The surface this binder covers has a greasy middle and a charged rim: exposed isoleucine, phenylalanine and valine side chains, bordered by arginines and a little acidity. It belongs to a DUF3562 domain-containing protein from Micrococcales, and the binder is a helical miniprotein of 83 residues.

The target sequence: MSLEEELKAVAKVVDRLAERFPHIPRASIERAVLDEHTALDGSPIRDFVPVLVERGARGRLRGHAASGDA

The starting binder: SRVLRLLRKLVKEFEESQPDVAALVDSFIDWWTMLENGENDAPDNVFTREEILKTMRKGLKMLSKFSPIAKEAYEAFLEEAPQ

The two are predicted to dock like this:
């Protein structure tokens, strides 16, 4: 997977998470996705980075809703 | 199911040595559990059925080169997954 394809897939993750968490500001979703993506810079399994980003960001967003957003 | 048993063994195999791989296999467990329950539109799921099956096939094929457990999981996946 090229870097261009990877970034496009990560952008789709943002859109899909915004759909699942319509009560969370898009900027917060974008920040969670960016932080998870940055944390995976060293990962050798690049083809699966969007899957891991989605999982990590979704976990953050659930925590965000529980701890700060209510 | 045989797929889930093998995937859980894979998590144990990689959880200490390669956490990224273990996290990927954890995603496969969640997805397969969803598919077995017939939940095509689970609330947390952001991926289509086609994307899930393609990603699982690709990931298990890759891991099968390094792990006999992953090879068994890949074979079980191919037998049970829709083609």
């Amino acid at each position: 997977m090229s870097l261009e394809e990877e970034l496009k897939a990560v952008a789709k993750v943002v859109d899909r998470l915004a759909e699942r968490f319509p009560h969370i500001p898009r900027a917060s979703i974008e920040r969670a996705v960016l932080d998870e993506h940055t944390a995976l810079d060293g990962s050798p399994i690049r083809d699966f980075v969007p899957v891991l980003v989605e999982r990590g960001a979704r976990g953050r967003l659930r925590g965000h809703a529980a701890s700060g957003d209510a | 199911s045989r797929v889930l048993r093998l995937l859980r063994k894979l998590v144990k195999e990689f959880e200490e040595s390669q956490p990224d791989v273990a996290a990927l296999v954890d995603s496969f467990i969640d997805w397969w559990t969803m598919l077995e329950n017939g939940e095509n539109d689970a609330p947390d799921n952001v991926f289509t059925r086609e994307e899930i099956l393609k990603t699982m096939r690709k990931g298990l094929k890759m891991l099968s080169k390094f792990s006999p457990i992953a090879k068994e999981a890949y074979e079980a996946f191919l037998e049970e997954a829709p083609q």

At the start, the binder's second and third helices cover target Ile45, Phe48 and Val51, while the loop between them runs past target Arg16, Arg20, Glu54, Arg58 and Arg62. Every structure and effect described here is a computed prediction, not a measurement. Each design makes a few changes to the parent sequence, meaning the best binder so far, and is compared with it.

## Positions 20 and 27

Would swapping the parent sequence for Asp20→Met + Ser27→Trp improve predicted binding? No, it is a large setback. In the parent, binder Asp20 hydrogen-bonds to target Ser43 and rests against Ile45, while binder Ser27 grazes target Val51 and Arg55. The variant cannot be placed reliably on the target. Methionine cannot replace that hydrogen bond and tryptophan may be too bulky, but either could be responsible.

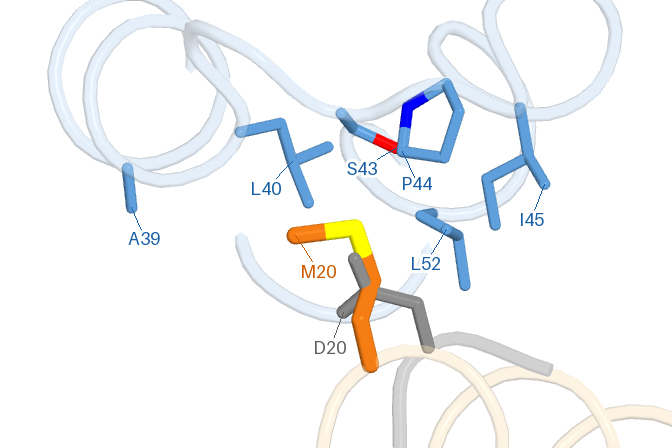
Asp20→Met near target Ser43, Pro44 and Ile45, with the old side chain in gray, the new one in orange and target residues in blue. Each close-up shows one of several predicted models, with close polar atoms joined by dashes; the discussion ignores those that don't recur across predictions.

## Positions 26 and 42

How does predicted binding shift, if at all, with Asp26→Gln + Ala42→Gly? It hardly shifts. Binder Gln26 lies against target Arg55, which the aspartate only brushes, and Gly42 in the binder's loop comes just within reach of target Arg20. These peripheral contacts seem to add little, and the parent sequence stays.

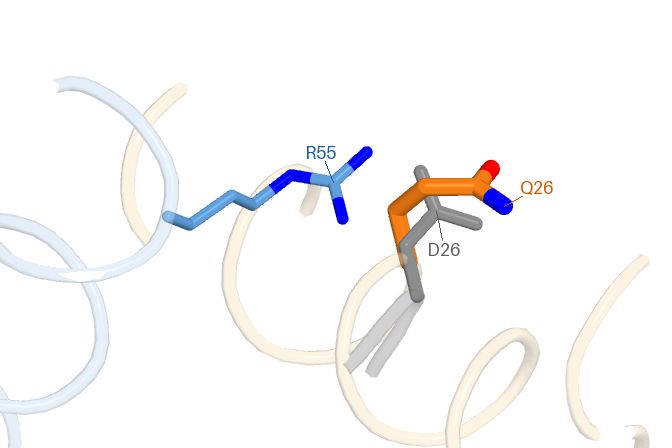
Asp26→Gln beside target Arg55.

## Positions 27 and 42

Would Ser27→Val + Ala42→Phe strengthen the binder's grip? Yes, binding is predicted to strengthen. Where serine only skims target Val51 and Arg55, binder Val27 settles against them, plausibly because a small nonpolar side chain fills the space beside the second helix. Binder Phe42 makes no lasting contact, so valine is the likelier contributor, though this pair cannot prove it. Both changes enter the parent sequence.

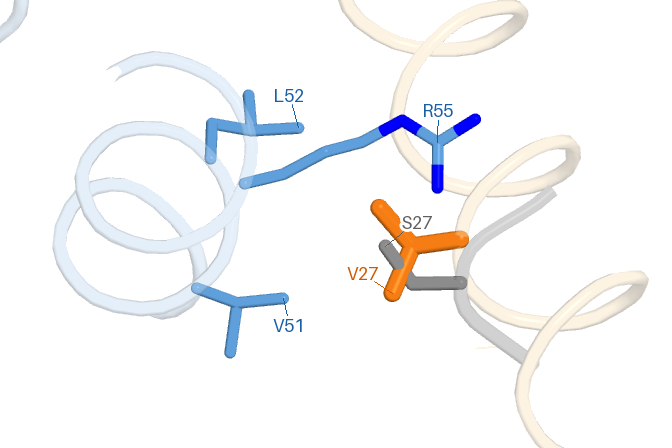
Ser27→Val with target Val51, Leu52 and Arg55.

## Positions 43 and 74

Does Pro43→Glu + Tyr74→Leu disrupt association with the target? No, modelled association is essentially unaffected. Binder Glu43 forms a backbone hydrogen bond with target Arg20, which proline merely grazes, yet no clear benefit follows. Position 74, in the binder's fourth helix, stays off the interface with either residue. Neither change is kept.

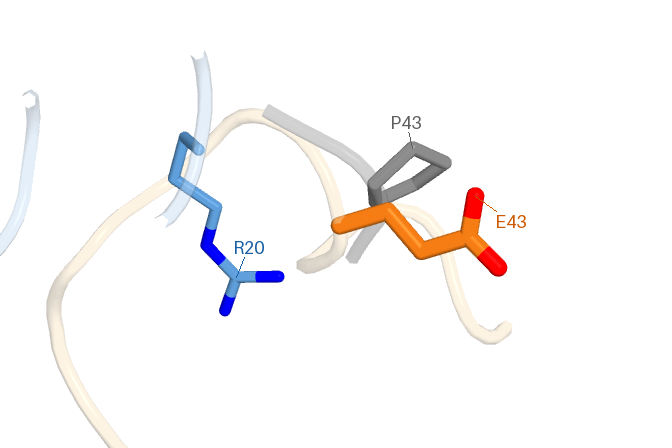
Pro43→Glu beside target Arg20.

## Positions 43 and 54

Is Pro43→Gly + Lys54→Tyr predicted to bind more strongly? Yes, it appears to. Binder position 43 still only brushes target Arg20, and binder position 54 has no stable contact before or after. The difference shows up at binder Asp44, which gains packing against target Phe21 and a salt bridge to target Arg58. Trading rigid proline for flexible glycine may let its neighbor settle, although a role for the tyrosine cannot be excluded. Both changes are carried forward.

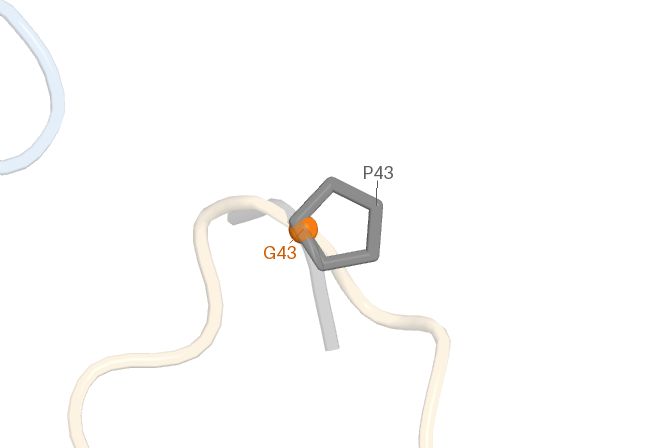
Pro43→Gly, with no target residue close enough to draw.

## Positions 15 and 42

Would adopting Glu15→Arg + Phe42→Ala improve on the parent sequence? No, the prediction is a sideways move, and the parent stays. Neither binder position holds a contact with the target, before or after. That phenylalanine can go at no evident cost supports the idea that binder Val27 supplies the earlier gain.

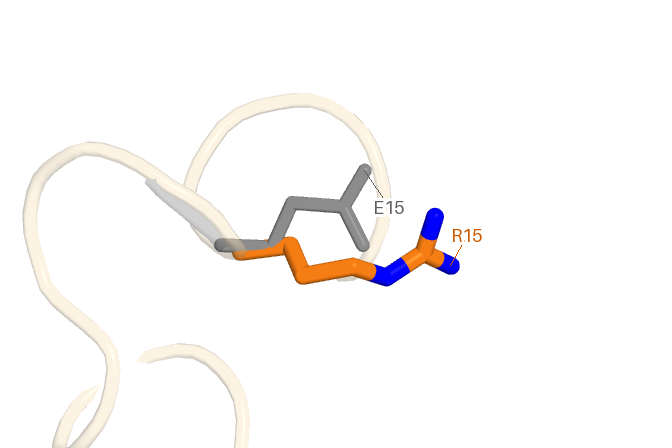
Glu15→Arg, with no target residue near enough to show.

## Positions 44, 45 and 59

Which way, if any, does predicted binding move with Asp44→Gln + Asn45→Ser + Gly59→Tyr? Sharply downward, and no trustworthy bound arrangement emerges. In the parent, binder Asp44 pairs with target Arg58 and Arg62, binder Asn45 makes a backbone hydrogen bond with target Arg20, and binder Gly59 lightly meets target Phe48. Neutral glutamine cannot form salt bridges, and tyrosine might crowd target Phe48, but the causes cannot be separated here.

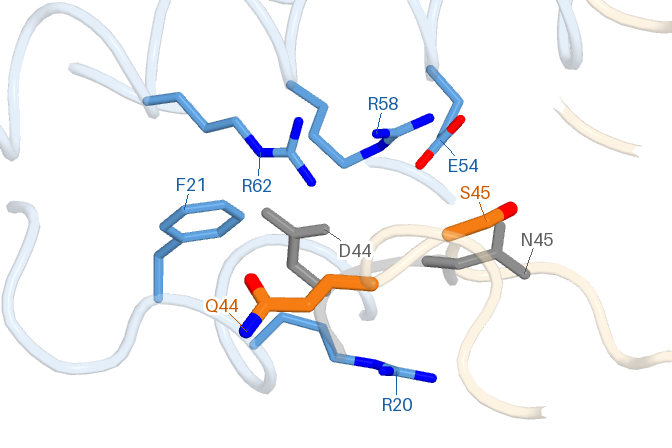
Asp44→Gln and Asn45→Ser among target Arg20, Phe21, Glu54, Arg58 and Arg62.

## Positions 42 and 52

Would Phe42→Ala + Ile52→Met tighten the binder's hold? No, predicted binding stays roughly where it is. Binder Ala42 picks up a glancing contact with target Arg20, and binder position 52 engages the target with neither side chain. Elsewhere, binder Asp20 stops packing against target Ser43, with no apparent net cost. The parent sequence stands.

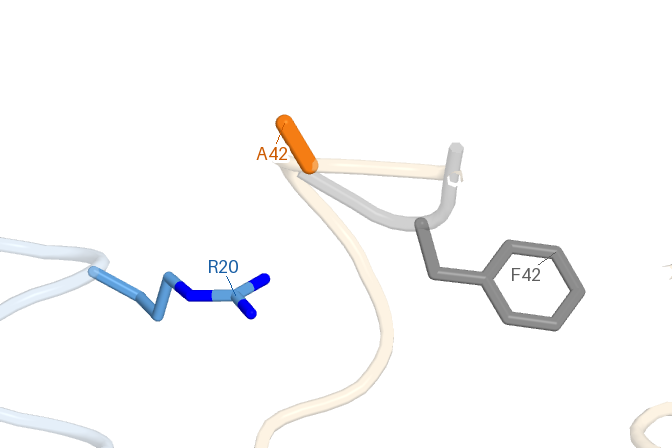
Phe42→Ala near target Arg20, with the old binder laid onto the new pose.

## Positions 44 and 51

Does Asp44→Thr + Glu51→Met disrupt the association? Yes, it is predicted to do so severely. Binder Thr44 gives up the salt bridges to target Arg58 and Arg62 and only skims the surface. Binder Met51 likewise loses the salt bridge to target Arg16. Both changes remove negative charge facing the arginine rim, which probably explains the drop, though the share of each is unknown.

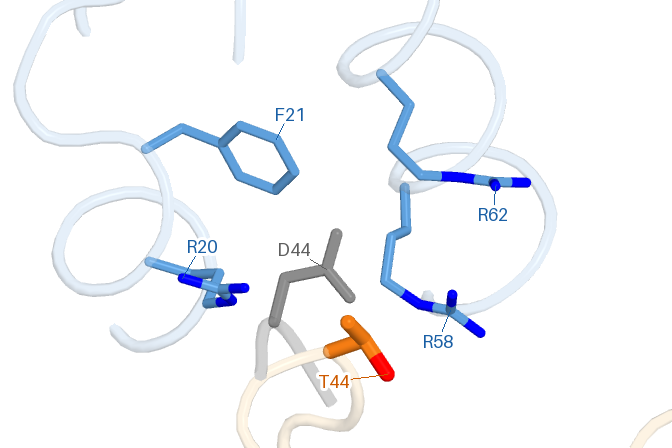
Asp44→Thr with target Arg20, Phe21, Arg58 and Arg62.

## Positions 46 and 51

Is Val46→Ser + Glu51→Asp expected to bind more strongly? No, it appears to bind far more weakly. Binder Val46 nestles against target Arg16, Leu17 and Glu54, whereas serine keeps hold of Arg16 alone. Binder Asp51 retains its charge but loses the salt bridge to target Arg16, perhaps because it is a carbon shorter. The loop also loosens: binder Asp44 loses target Phe21 and its bridge to Arg62, and binder Asn45 loses its bond to target Arg20.

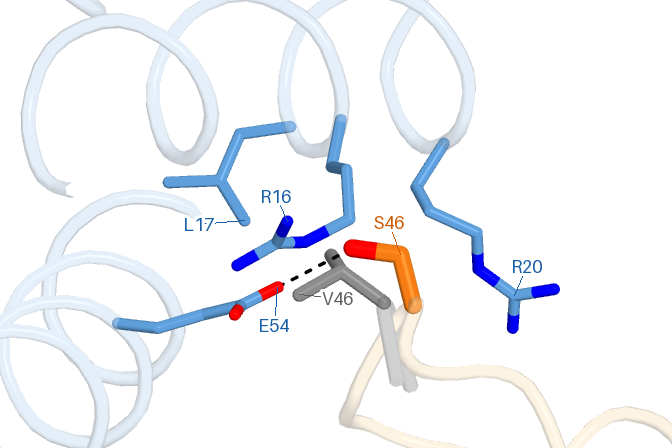
Val46→Ser among target Arg16, Leu17, Arg20 and Glu54.

## Positions 15 and 52

Would trading the parent sequence for Glu15→Arg + Ile52→Met give a better binder? No, the two come out about level in the prediction. Neither position has a persistent target contact in either form. Binder Asp20 again loses its packing against target Ser43, which suggests that this contact is dispensable. The changes are left behind.

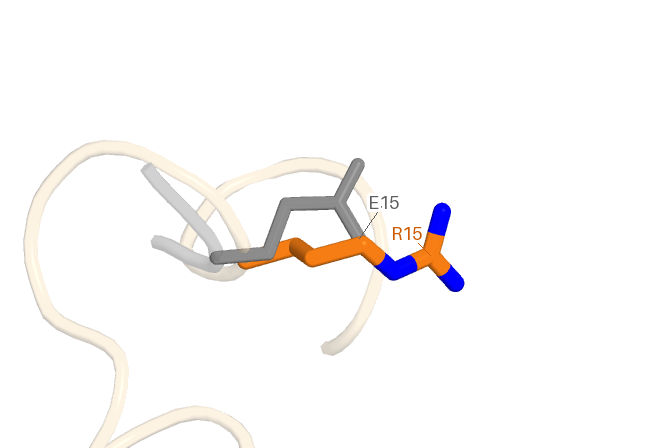
Glu15→Arg, with no target residue within drawing distance.

## Positions 21, 26 and 59

How does modelled binding respond to Val21→Pro + Asp26→Leu + Gly59→Tyr? It falls steeply, leaving no dependable picture of the complex. In the parent, binder Val21 leans on target Ile45, while binder Asp26 and Gly59 only graze target Arg55 and Phe48, respectively. Proline could distort the second helix. Tyrosine at 59 has now appeared in two large losses, which makes it suspect, but it has company both times.

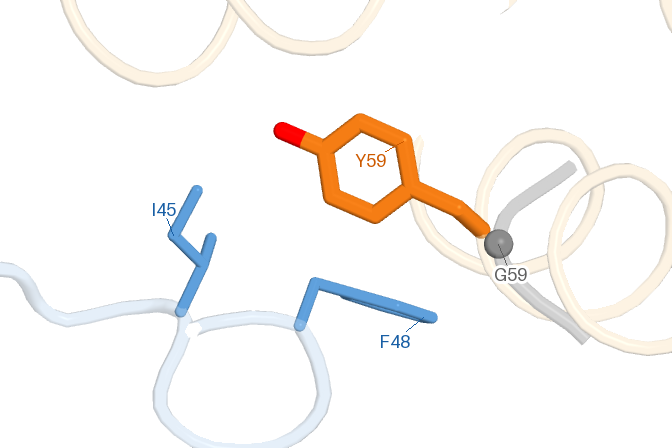
Gly59→Tyr beside target Ile45 and Phe48.

## Positions 24 and 47

Would Leu24→Phe + Phe47→Leu firm up the grip? No, the predicted grip is much weaker, and the binder finds no convincing placement. In the parent, binder Leu24 fits against target Ile45 and Phe48, and binder Phe47 against target Val51 and Glu54. The exchange leaves the overall composition untouched, so shape seems to matter: a ring may overfill the first site, or leucine may underfill the second.

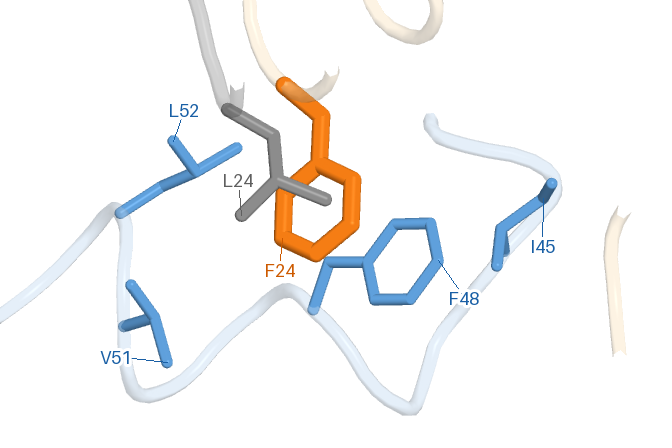
Leu24→Phe among target Ile45, Phe48, Val51 and Leu52.

## Positions 46 and 47

Does Val46→Tyr + Phe47→Met disturb association with the target? Yes, computed association suffers badly. Binder Tyr46 still lies against target Arg16, but lacks valine's backbone hydrogen bond there and its packing with target Leu17 and Glu54. Binder Met47 lets go of target Val51 and Glu54. Nearby, binder Asp44 loses target Phe21 and its bridge to Arg58, and binder Asn45 its bond to target Arg20. The loop seems to seat as a unit.

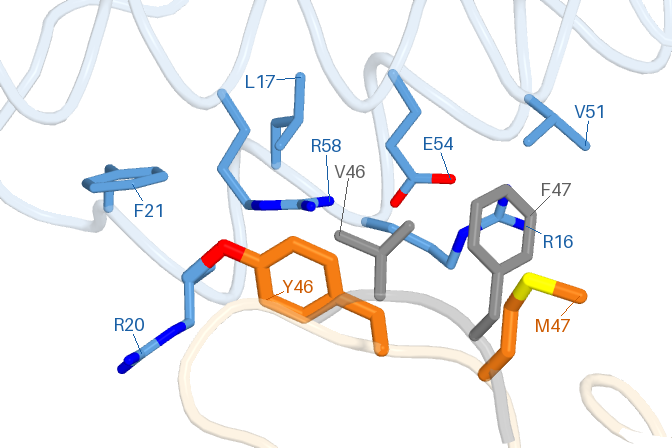
Val46→Tyr and Phe47→Met with target Arg16, Leu17, Arg20, Val51 and Glu54.

## Positions 20 and 21

Is Asp20→Asn + Val21→Leu predicted to bind more tightly? No, it looks much weaker. Although similar in size to aspartate, binder Asn20 loses the hydrogen bond to target Ser43 and makes only faint contacts. Binder Leu21 still meets target Ile45, but binder Leu24 no longer does. The serine may prefer a charged acceptor, or the larger leucine may nudge the helix away.

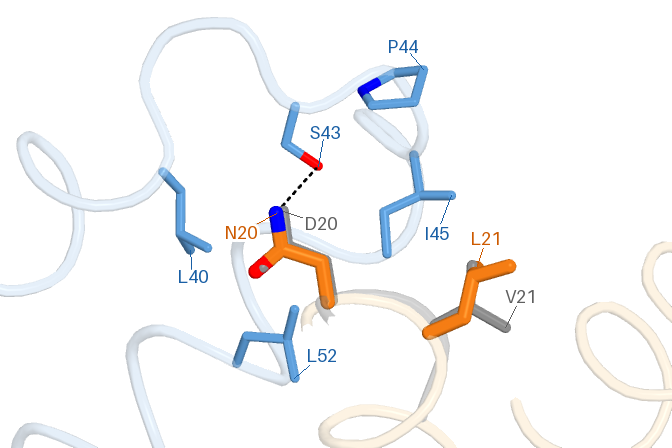
Asp20→Asn and Val21→Leu near target Leu40, Ser43, Ile45 and Leu52.

## Positions 20, 45 and 55

Would replacing the parent sequence with Asp20→Glu + Asn45→Gln + Thr55→Gln be an improvement? No, it is a predicted setback. Binder Glu20 stays against target Ser43 and Ile45 but lacks the hydrogen bond, while binder Gln45 preserves the backbone bond to target Arg20. Binder Gln55 contacts target Val51 in place of Phe48, and binder Lys58 loses its packing and salt bridge with target Asp47. Longer side chains may spoil the fit on either helix.

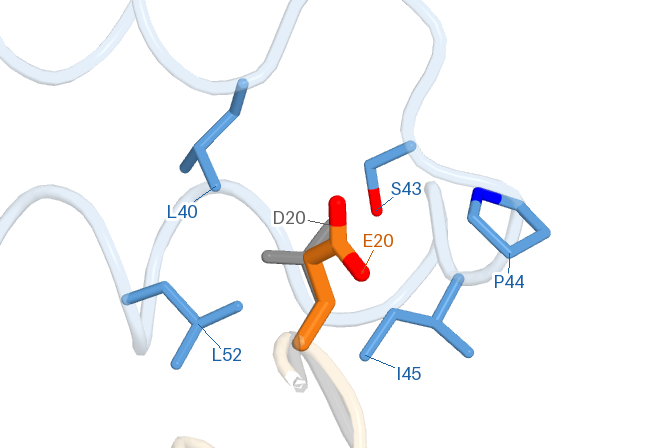
Asp20→Glu near target Leu40, Ser43, Pro44 and Ile45.

## Positions 21, 45 and 51

Where does predicted binding go with Val21→Met + Asn45→Asp + Glu51→Leu? A long way down. Binder Met21 keeps the contact with target Ile45, but binder Asp45 and Leu51 lose target Arg20 and Arg16, respectively. Binder Asp44 also loses its salt bridges and its packing with target Phe21, and a new contact between binder Leu24 and target Leu52 does not compensate. Moving an acid from position 51 to 45 preserves net charge, so its placement probably matters.

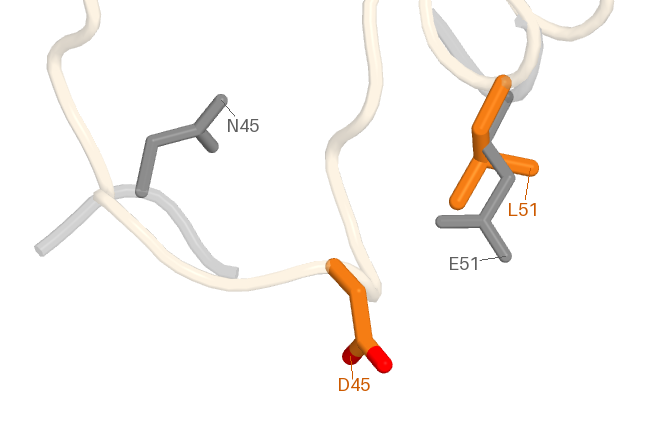
Asn45→Asp and Glu51→Leu, with the old binder laid onto the new pose and no target residue close enough to draw.

## Positions 18 and 24

Would Gln18→Met + Leu24→Ala strengthen the hold on the target? No, it is predicted to weaken greatly. Binder Met18 lies against target Pro44 and Ile45, where glutamine only brushes Pro44. Binder Ala24 keeps target Phe48 and trades Ile45 for Leu52. Binder Val21 and Phe28 now reach target Phe48, and binder Glu51 pairs with target Lys12. However, binder Asp20, Thr55 and Lys58 lose packing with target Ile45, Phe48 and Asp47, respectively. Shrinking a central leucine may shift the helices into a poorer fit despite the new contacts.

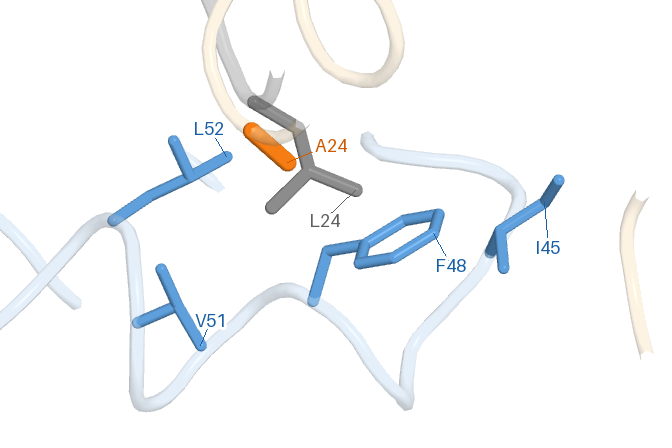
Leu24→Ala among target Ile45, Phe48, Val51 and Leu52.

## Positions 42, 52 and 66

Does Phe42→Ala + Ile52→Met + Phe66→His disrupt the association? No, predicted association improves, and all three changes are kept. None of these positions makes a stable target contact before or after, and binder Asp44 even loses its packing with target Phe21, so the contacts do not explain the gain. The first two changes together make little difference in the same parent sequence, which points to binder His66, at least in their company.

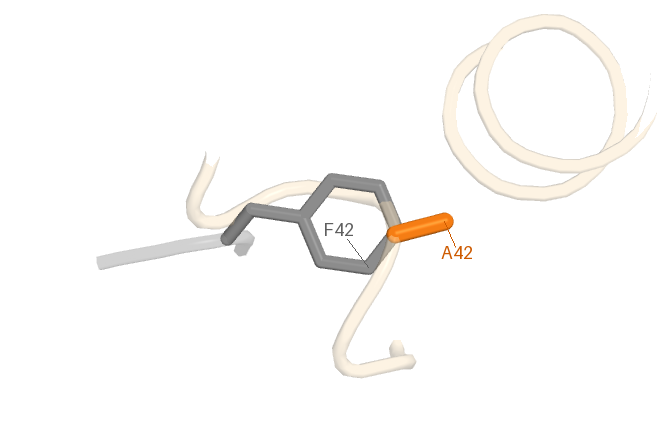
Phe42→Ala, with the old binder laid onto the new pose and no target residue near enough to show.

## What the target wants

That last design is the best overall, with a confidently modelled interface and predicted binding far better than at the start. It carries Ser27→Val + Pro43→Gly + Ile52→Met + Lys54→Tyr + Phe66→His, with position 42 back at alanine.

Its sequence: SRVLRLLRKLVKEFEESQPDVAALVDVFIDWWTMLENGENDAGDNVFTREEMLYTMRKGLKMLSKHSPIAKEAYEAFLEEAPQ

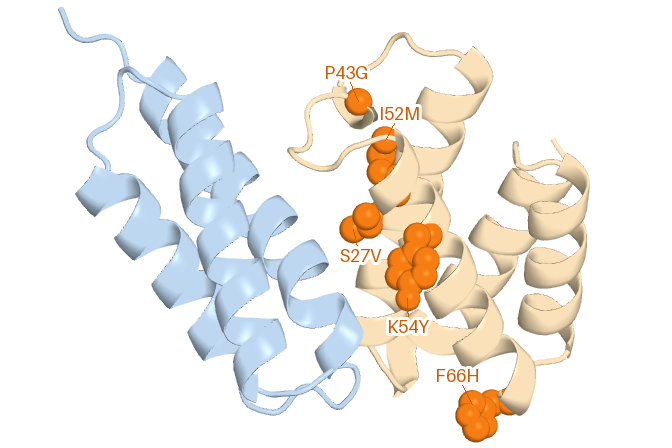
The whole final complex, with the target in pale blue, the binder in pale orange and side chains that differ from the start as orange spheres.

Over the target's greasy middle of Ile45, Phe48 and Val51, the predictions favor closely fitted, mostly nonpolar side chains: binder Val21, Leu24, Val27 and Trp31 on the second helix, and Thr55 and Met62 on the third. In the binder's loop they favor compact Val46 against target Arg16, Leu17 and Glu54, and aromatic Phe47 against target Val51 and Glu54, with binder positions 44 to 46 placed for backbone hydrogen bonds.

Around the rim, they favor polar partners of suitable charge and reach. Binder Asp44 pairs with target Arg58 and Arg62, binder Glu51 with target Arg16, binder Asp30 with target Arg55, and binder Lys58 with target Asp47. Binder Asp20 makes a hydrogen bond to target Ser43 that no replacement tried is seen to keep.

Because the changes come in groups, the cautions are inferences. The predictions argue against neutralizing or resizing the binder's acids at 20, 44 and 51, reshaping Leu24, Val46 or Phe47, and putting a large aromatic ring at 27 or 59. They favor leaving those anchors intact, giving position 27 a small nonpolar side chain, and seeking further gains at positions with little or no direct contact with the target.